Researcher: The target is the iron-sulfur cluster assembly protein CyaY from Azotobacter vinelandii: MSLTEARFHELIDDLQQNVEDVFEDSDLDVDLENSAGVLSVRFENGSQLILSRQEPLRQLWLAARSGGFHFDYDEAGGRWICDASGDSLGELLARVTLEQIGEELEFPEL

The starting antibody Fv is: VH: QVTLVESGGGVVQPGRSLRLSCAFSGFSLYTSIVGVGWIRQAPGKGLEWVAHIQGEDAKYYNPALKSRFTISRDNSKNTLYLQMNSLRAEDTAVYFCARIEWQNDFLFDYWGQGTTVTVSS VL: DIQMTQSPSFLSASVGDRVSITCKASQDINLHVAWYQQKPGKAPKLLIYYASELQSGVPDRFSGSGSGTDFTLTISSLQPEDFATYYCQQYYSTPWTFGQGTKLEIK

Predicted complex (target, then binder):
Amino acid sequence: MSLTEARFHELIDDLQQNVEDVFEDSDLDVDLENSAGVLSVRFENGSQLILSRQEPLRQLWLAARSGGFHFDYDEAGGRWICDASGDSLGELLARVTLEQIGEELEFPEL
Amino acid sequence: QVTLVESGGGVVQPGRSLRLSCAFSGFSLYTSIVGVGWIRQAPGKGLEWVAHIQGEDAKYYNPALKSRFTISRDNSKNTLYLQMNSLRAEDTAVYFCARIEWQNDFLFDYWGQGTTVTVSS
Amino acid sequence: DIQMTQSPSFLSASVGDRVSITCKASQDINLHVAWYQQKPGKAPKLLIYYASELQSGVPDRFSGSGSGTDFTLTISSLQPEDFATYYCQQYYSTPWTFGQGTKLEIK
């Protein structure tokens, strides 16, 4: 069936850490904050990305300049998949980062 | 405390222009994940989305109004504007200013009281 | 443009009743529907977003359901303060559009 509550939070914690690592390992000057399970990435130009969790739906939510995106975890593929477009979280993060700051970053399989 | 206060409404003749203002506080538009916009309601009618700004530069308009209405903001004053040109009788409405916020999936979570625009000869 | 059609336009009910208001989108909008409550002379108030998510501070007697084109707002036990006009809104694509409204009146 669906993810357990504990499994869901573990997966979100892991993906948030992976996203933080990508930005920390980059040459980019970003402000990373993870508070109450919400990861905020603030770029030097003032724009942000927010990765939050919607526990009742077992979804990851990404807030970006272009809008909000909602992801279900695909256990078989081991990735978060946008419920509207079918894009992976890694693909969408790369796209919105390029759109917001003009930088090409590679994200792991998320 | 989030607040939004509209002003600038009044009675105007068709063909004239009017600028509405919305003073807001309790949040900042300098992030790309917060916005403000305008929704109007004609007397006895439903709601109609007019336009909104998200972050600093992203502007979205109702295509039916885009040729006559311009949304803008003043960074130094926490103020949203709606410039309305070539006004018509059907533009008569209460104009609400409302906030968009990421936690509510970018929907209008706080609204002002509205300002009334009446276009008549 | 995506049209949102609400029914009924008027609903007469008593305190304690269970009522439902439906909204039909002219095309598939996935879960991108919101519901608002508006009392006379007041601004609208957000109740539900993403078809079924309850806005903070909204009583849990309000609920939303549906996906695709058919959506429902349900009030499980009407209270005196619930007599108002209710609007659905799609936010799948611009222009964002509202339903015509459903006026809920005391019987």

Modeller: All structures and binding effects here are predictions, not measurements.

Researcher: The first round makes LC H32F and LC Y49L, numbering sequentially along each chain, with HC and LC marking the antibody's heavy and light chains. What happens?

Modeller: LC H32 grazes target H70, and framework residue LC Y49 rests against target W61. The pair is predicted to be strongly deleterious, leaving no reliable pose. Losing the aromatic contact with W61 may matter, but the two effects cannot be separated.

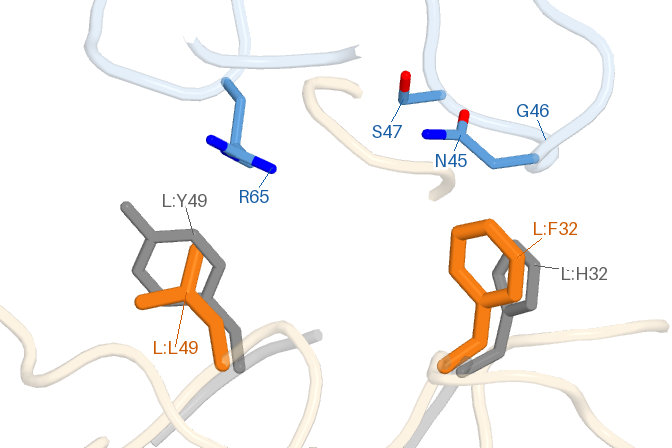
LC H32F and LC Y49L near target N45, G46, S47 and R65, with the old binder overlaid on the new pose, old side chains gray, new ones orange and target residues blue. In every panel, a dashed line is a polar contact in that particular model; the discussion ignores those that don't recur across predictions.

Researcher: What about HC T31H with HC D105L?

Modeller: HC T31 brushes target G46 and Q48, while HC D105, in CDR-H3, lies against target W61 and hydrogen-bonds to H70. Together they are predicted to be highly deleterious, with no dependable complex. Leucine cannot supply that hydrogen bond, which is one possible cause.

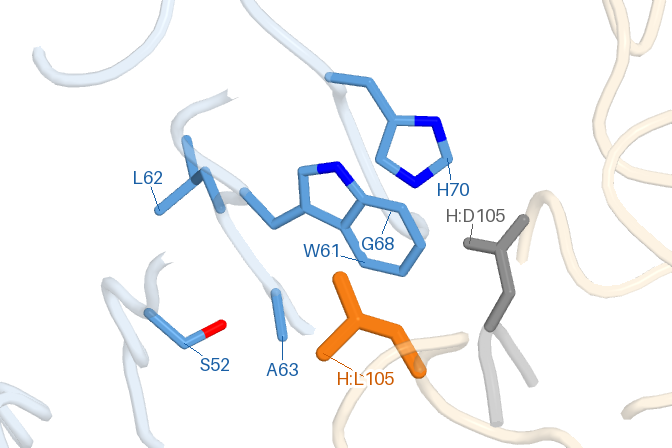
HC D105L among target residues including W61, A63 and H70.

Researcher: And HC A58D with LC H32Y?

Modeller: HC A58, in CDR-H2, has no lasting contact, and LC H32, in CDR-L1, only skims target H70. This pair is predicted to be strongly beneficial and enters the working design. The aspartate forms a salt bridge with target R65, while the tyrosine hydrogen-bonds to target H70 and D83 and leans on A84. Complementary charge and longer reach could both help.

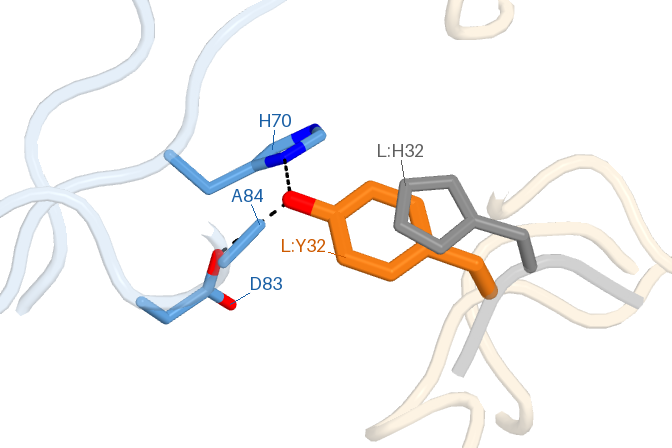
LC H32Y beside target H70, D83 and A84.

Researcher: How do HC D105S and LC Y32H fare?

Modeller: Both existing residues hydrogen-bond to target H70, and the tyrosine also bonds to D83. Replacing them is predicted to be severely deleterious, and no convincing pose remains. The starting design docks with LC H32, so suspicion falls more on losing the aspartate.

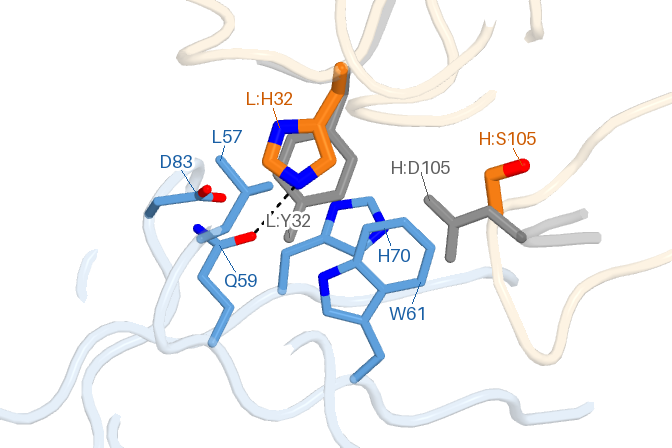
LC Y32H and HC D105S near target W61, H70 and D83, with the old binder overlaid on the new pose.

Researcher: What does LC Y32S do alone?

Modeller: It removes the ring touching target H70, D83 and A84. The effect is predicted to be neutral, and tyrosine stays. Serine makes no stable contact, and the HC D58 salt bridge disappears too. New hydrogen bonds, from HC T31 to target Q48 and LC Y50 to target H70, may compensate.

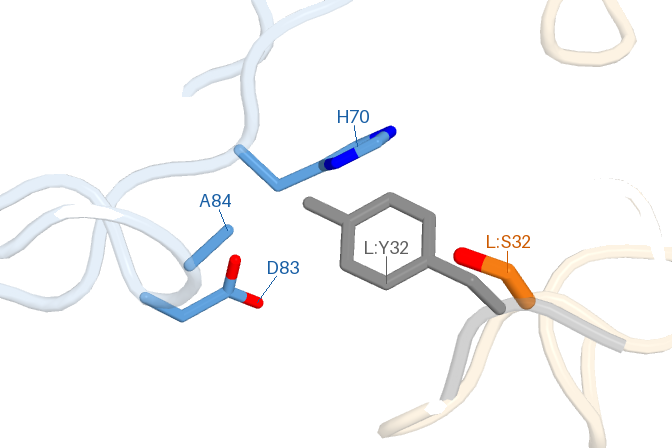
LC Y32S with target H70, D83 and A84.

Researcher: What about LC N30Y, also in CDR-L1?

Modeller: The asparagine hydrogen-bonds to the backbone of target D83. Tyrosine is predicted to be deleterious. It settles against target D83 and A84, but despite gains elsewhere, the HC D58 salt bridge goes and HC S32 loses its packing against target S47 and R65. The bulky ring perhaps shifts the antibody.

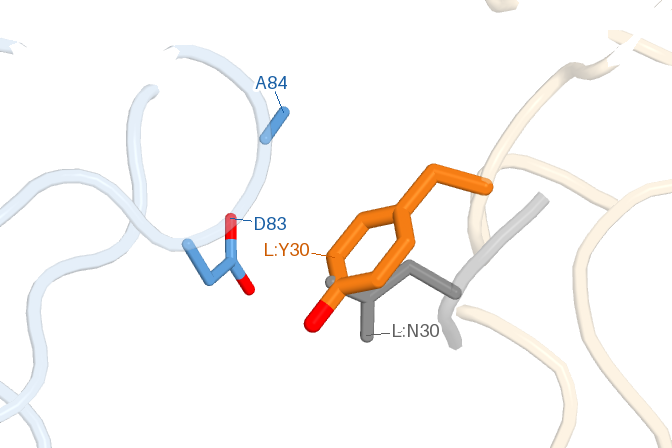
LC N30Y beside target D83 and A84.

Researcher: And LC N30L?

Modeller: It gives up the same bond to target D83. Leucine is predicted to be beneficial and joins the working design. It also nestles against target D83 and A84, without costing contacts elsewhere, suggesting that a medium-sized hydrophobic group fits better than a large ring.

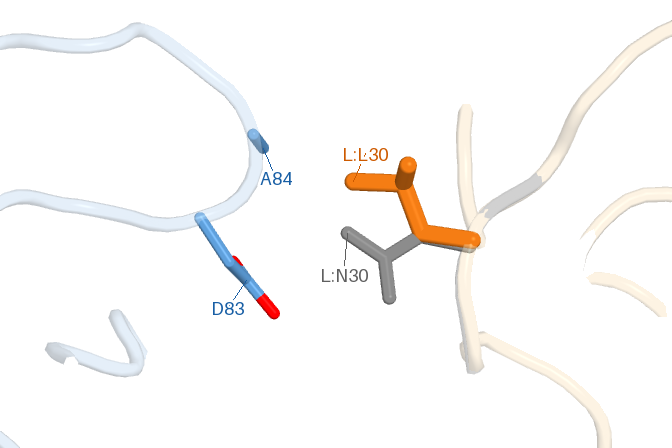
LC N30L beside target D83 and A84.

Researcher: The next round pairs HC I33T with LC Y50Q. What follows?

Modeller: HC I33, in CDR-H1, sits on target strand residues Q48, I50 and A63. LC Y50, in CDR-L2, covers target L57, Q59, W61 and H70, hydrogen-bonding to Q59 and D83. The combination is predicted to be strongly deleterious, with no credible docking. Both mutations remove hydrophobic surface, which may explain it.

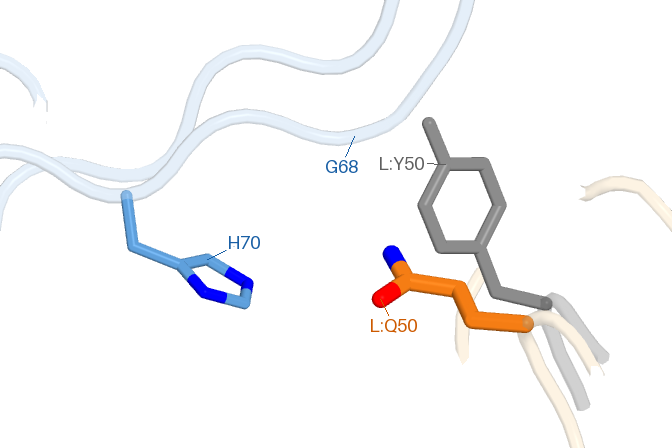
LC Y50Q near target G68 and H70, with the old binder overlaid on the new pose.

Researcher: How about HC I33L with HC D105T?

Modeller: The isoleucine contacts target Q48, I50 and A63, and the aspartate target W61 and H70. This too is predicted to be highly deleterious, leaving the pose uncertain. Leucine branches differently and threonine lacks the carboxylate, so either could spoil the fit.

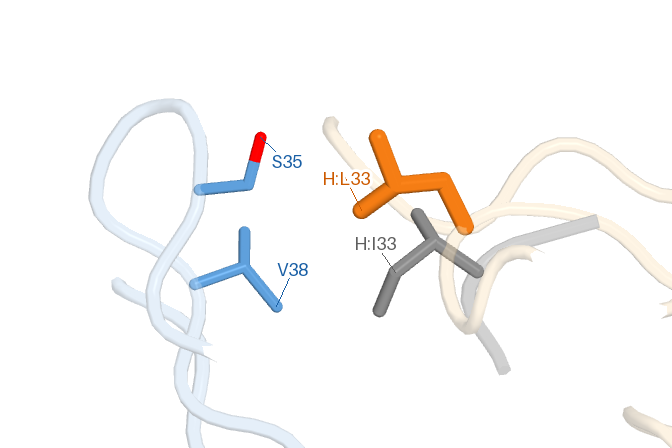
HC I33L near target S35 and V38, with the old binder overlaid on the new pose.

Researcher: What happens with LC Y50S?

Modeller: That tyrosine spans target L57, Q59, W61 and H70 and bonds to Q59 and D83. Shrinking it is predicted to be neutral, and the working design is unchanged. Serine retains only target W61, but LC E53 picks up target Q54 and P56, possibly offsetting the loss.

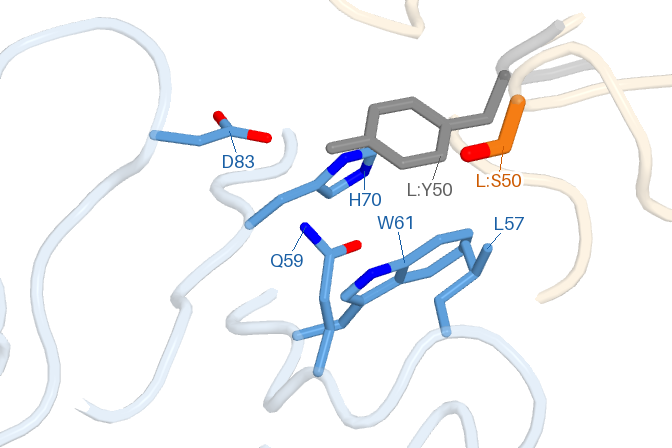
LC Y50S with target L57, Q59, W61, H70 and D83.

Researcher: And HC I33V with LC L31R?

Modeller: HC I33 rests on target Q48, I50 and A63, whereas LC L31 has no consistent partner. The pair is predicted to be beneficial, and both carry forward. Valine keeps those contacts and adds target A64, though HC Q54 loses its hydrogen bond to the target R65 backbone. Arginine scarcely reaches target L57, so the contacts offer little explanation.

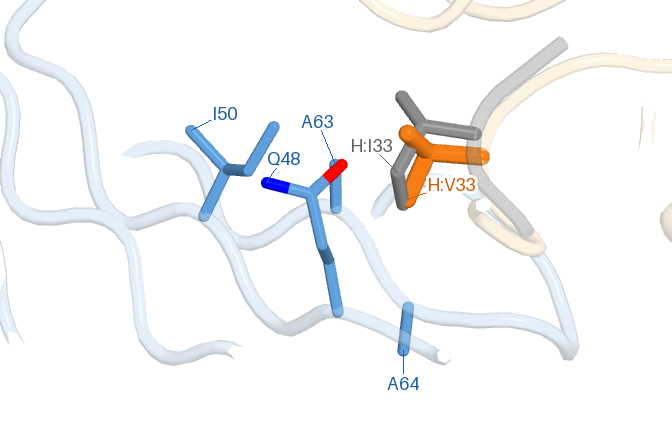
HC I33V against target Q48, I50, A63 and A64.

Researcher: What of HC T31L with HC D105T?

Modeller: HC T31 now lies against target Q48, their backbones hydrogen-bonded, and HC D105 still engages target W61 and H70. The result is predicted to be severely deleterious, without a trustworthy pose. Every round replacing HC D105 ends this way, which implicates the aspartate, although it never changes alone.

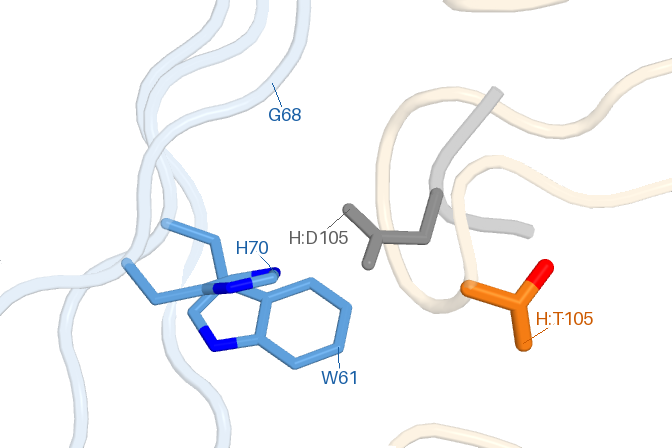
HC D105T near target W61, G68 and H70.

Researcher: What does HC V33I do by itself?

Modeller: Valine touches target Q48, I50, A63 and A64. The reversal is predicted to be neutral, so valine remains. Isoleucine trades target A64 for L49, and neighbouring contacts rearrange. Either beta-branched hydrophobic residue seems to fit, pointing to LC L31R as the likelier source of the earlier gain.

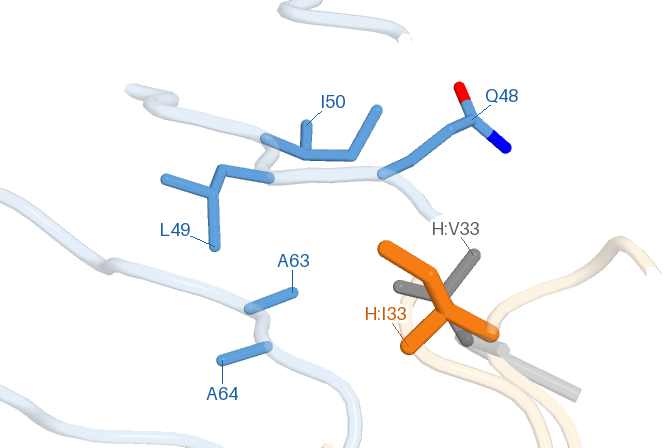
HC V33I with target Q48, L49, I50, A63 and A64.

Researcher: And HC W102F with LC R31W?

Modeller: HC W102, in CDR-H3, presses on target I50 and A63, while LC R31 grazes target L57. These mutations are predicted to be strongly deleterious, and no reliable complex emerges. The smaller ring may cover that hydrophobic patch poorly, or tryptophan may be a poor substitute for the arginine.

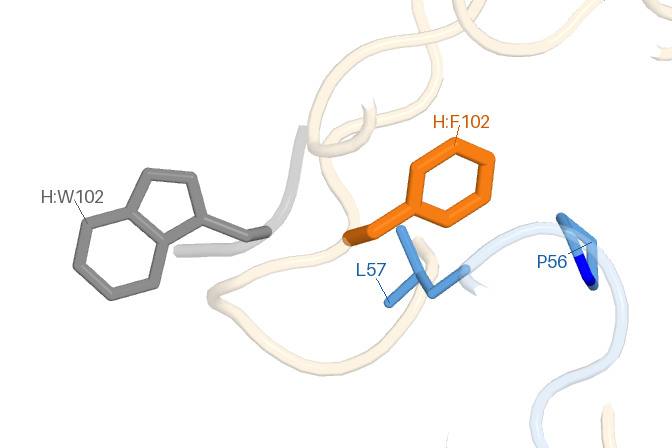
HC W102F near target P56 and L57, with the old binder overlaid on the new pose.

Researcher: Which design comes out best overall?

Modeller: The one carrying HC I33V, HC A58D, LC N30L, LC L31R and LC H32Y, predicted to be far better than the start: VH: QVTLVESGGGVVQPGRSLRLSCAFSGFSLYTSVVGVGWIRQAPGKGLEWVAHIQGEDDKYYNPALKSRFTISRDNSKNTLYLQMNSLRAEDTAVYFCARIEWQNDFLFDYWGQGTTVTVSS VL: DIQMTQSPSFLSASVGDRVSITCKASQDILRYVAWYQQKPGKAPKLLIYYASELQSGVPDRFSGSGSGTDFTLTISSLQPEDFATYYCQQYYSTPWTFGQGTKLEIK

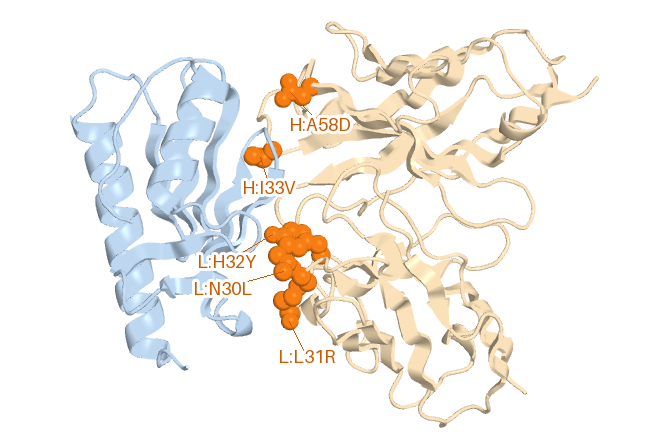
The final complex, with the target pale blue, the binder pale orange and side chains differing from the start as orange spheres.

Researcher: What does this target want from a binder?

Modeller: The predictions favor hydrophobic cover over the target's strands around I50 and A63, from valine or isoleucine at HC 33 alongside HC W102 and HC F106. HC T31 and HC S32 hydrogen-bond to the backbone of target Q48, while HC D105 and LC Y49 meet target W61, the aspartate also bonding to H70.

They also favor leucine at LC 30 against target D83 and A84, probably arginine at LC 31, and the pairing of HC D58 opposite target R65 with LC Y32 at target H70 and D83. Still, serine is tolerated at either LC 32 or LC 50. Avoid tyrosine at LC 30 and, on the evidence of paired mutations only, replacing HC D105, shrinking HC W102 or LC Y49, or putting threonine or leucine at HC 33.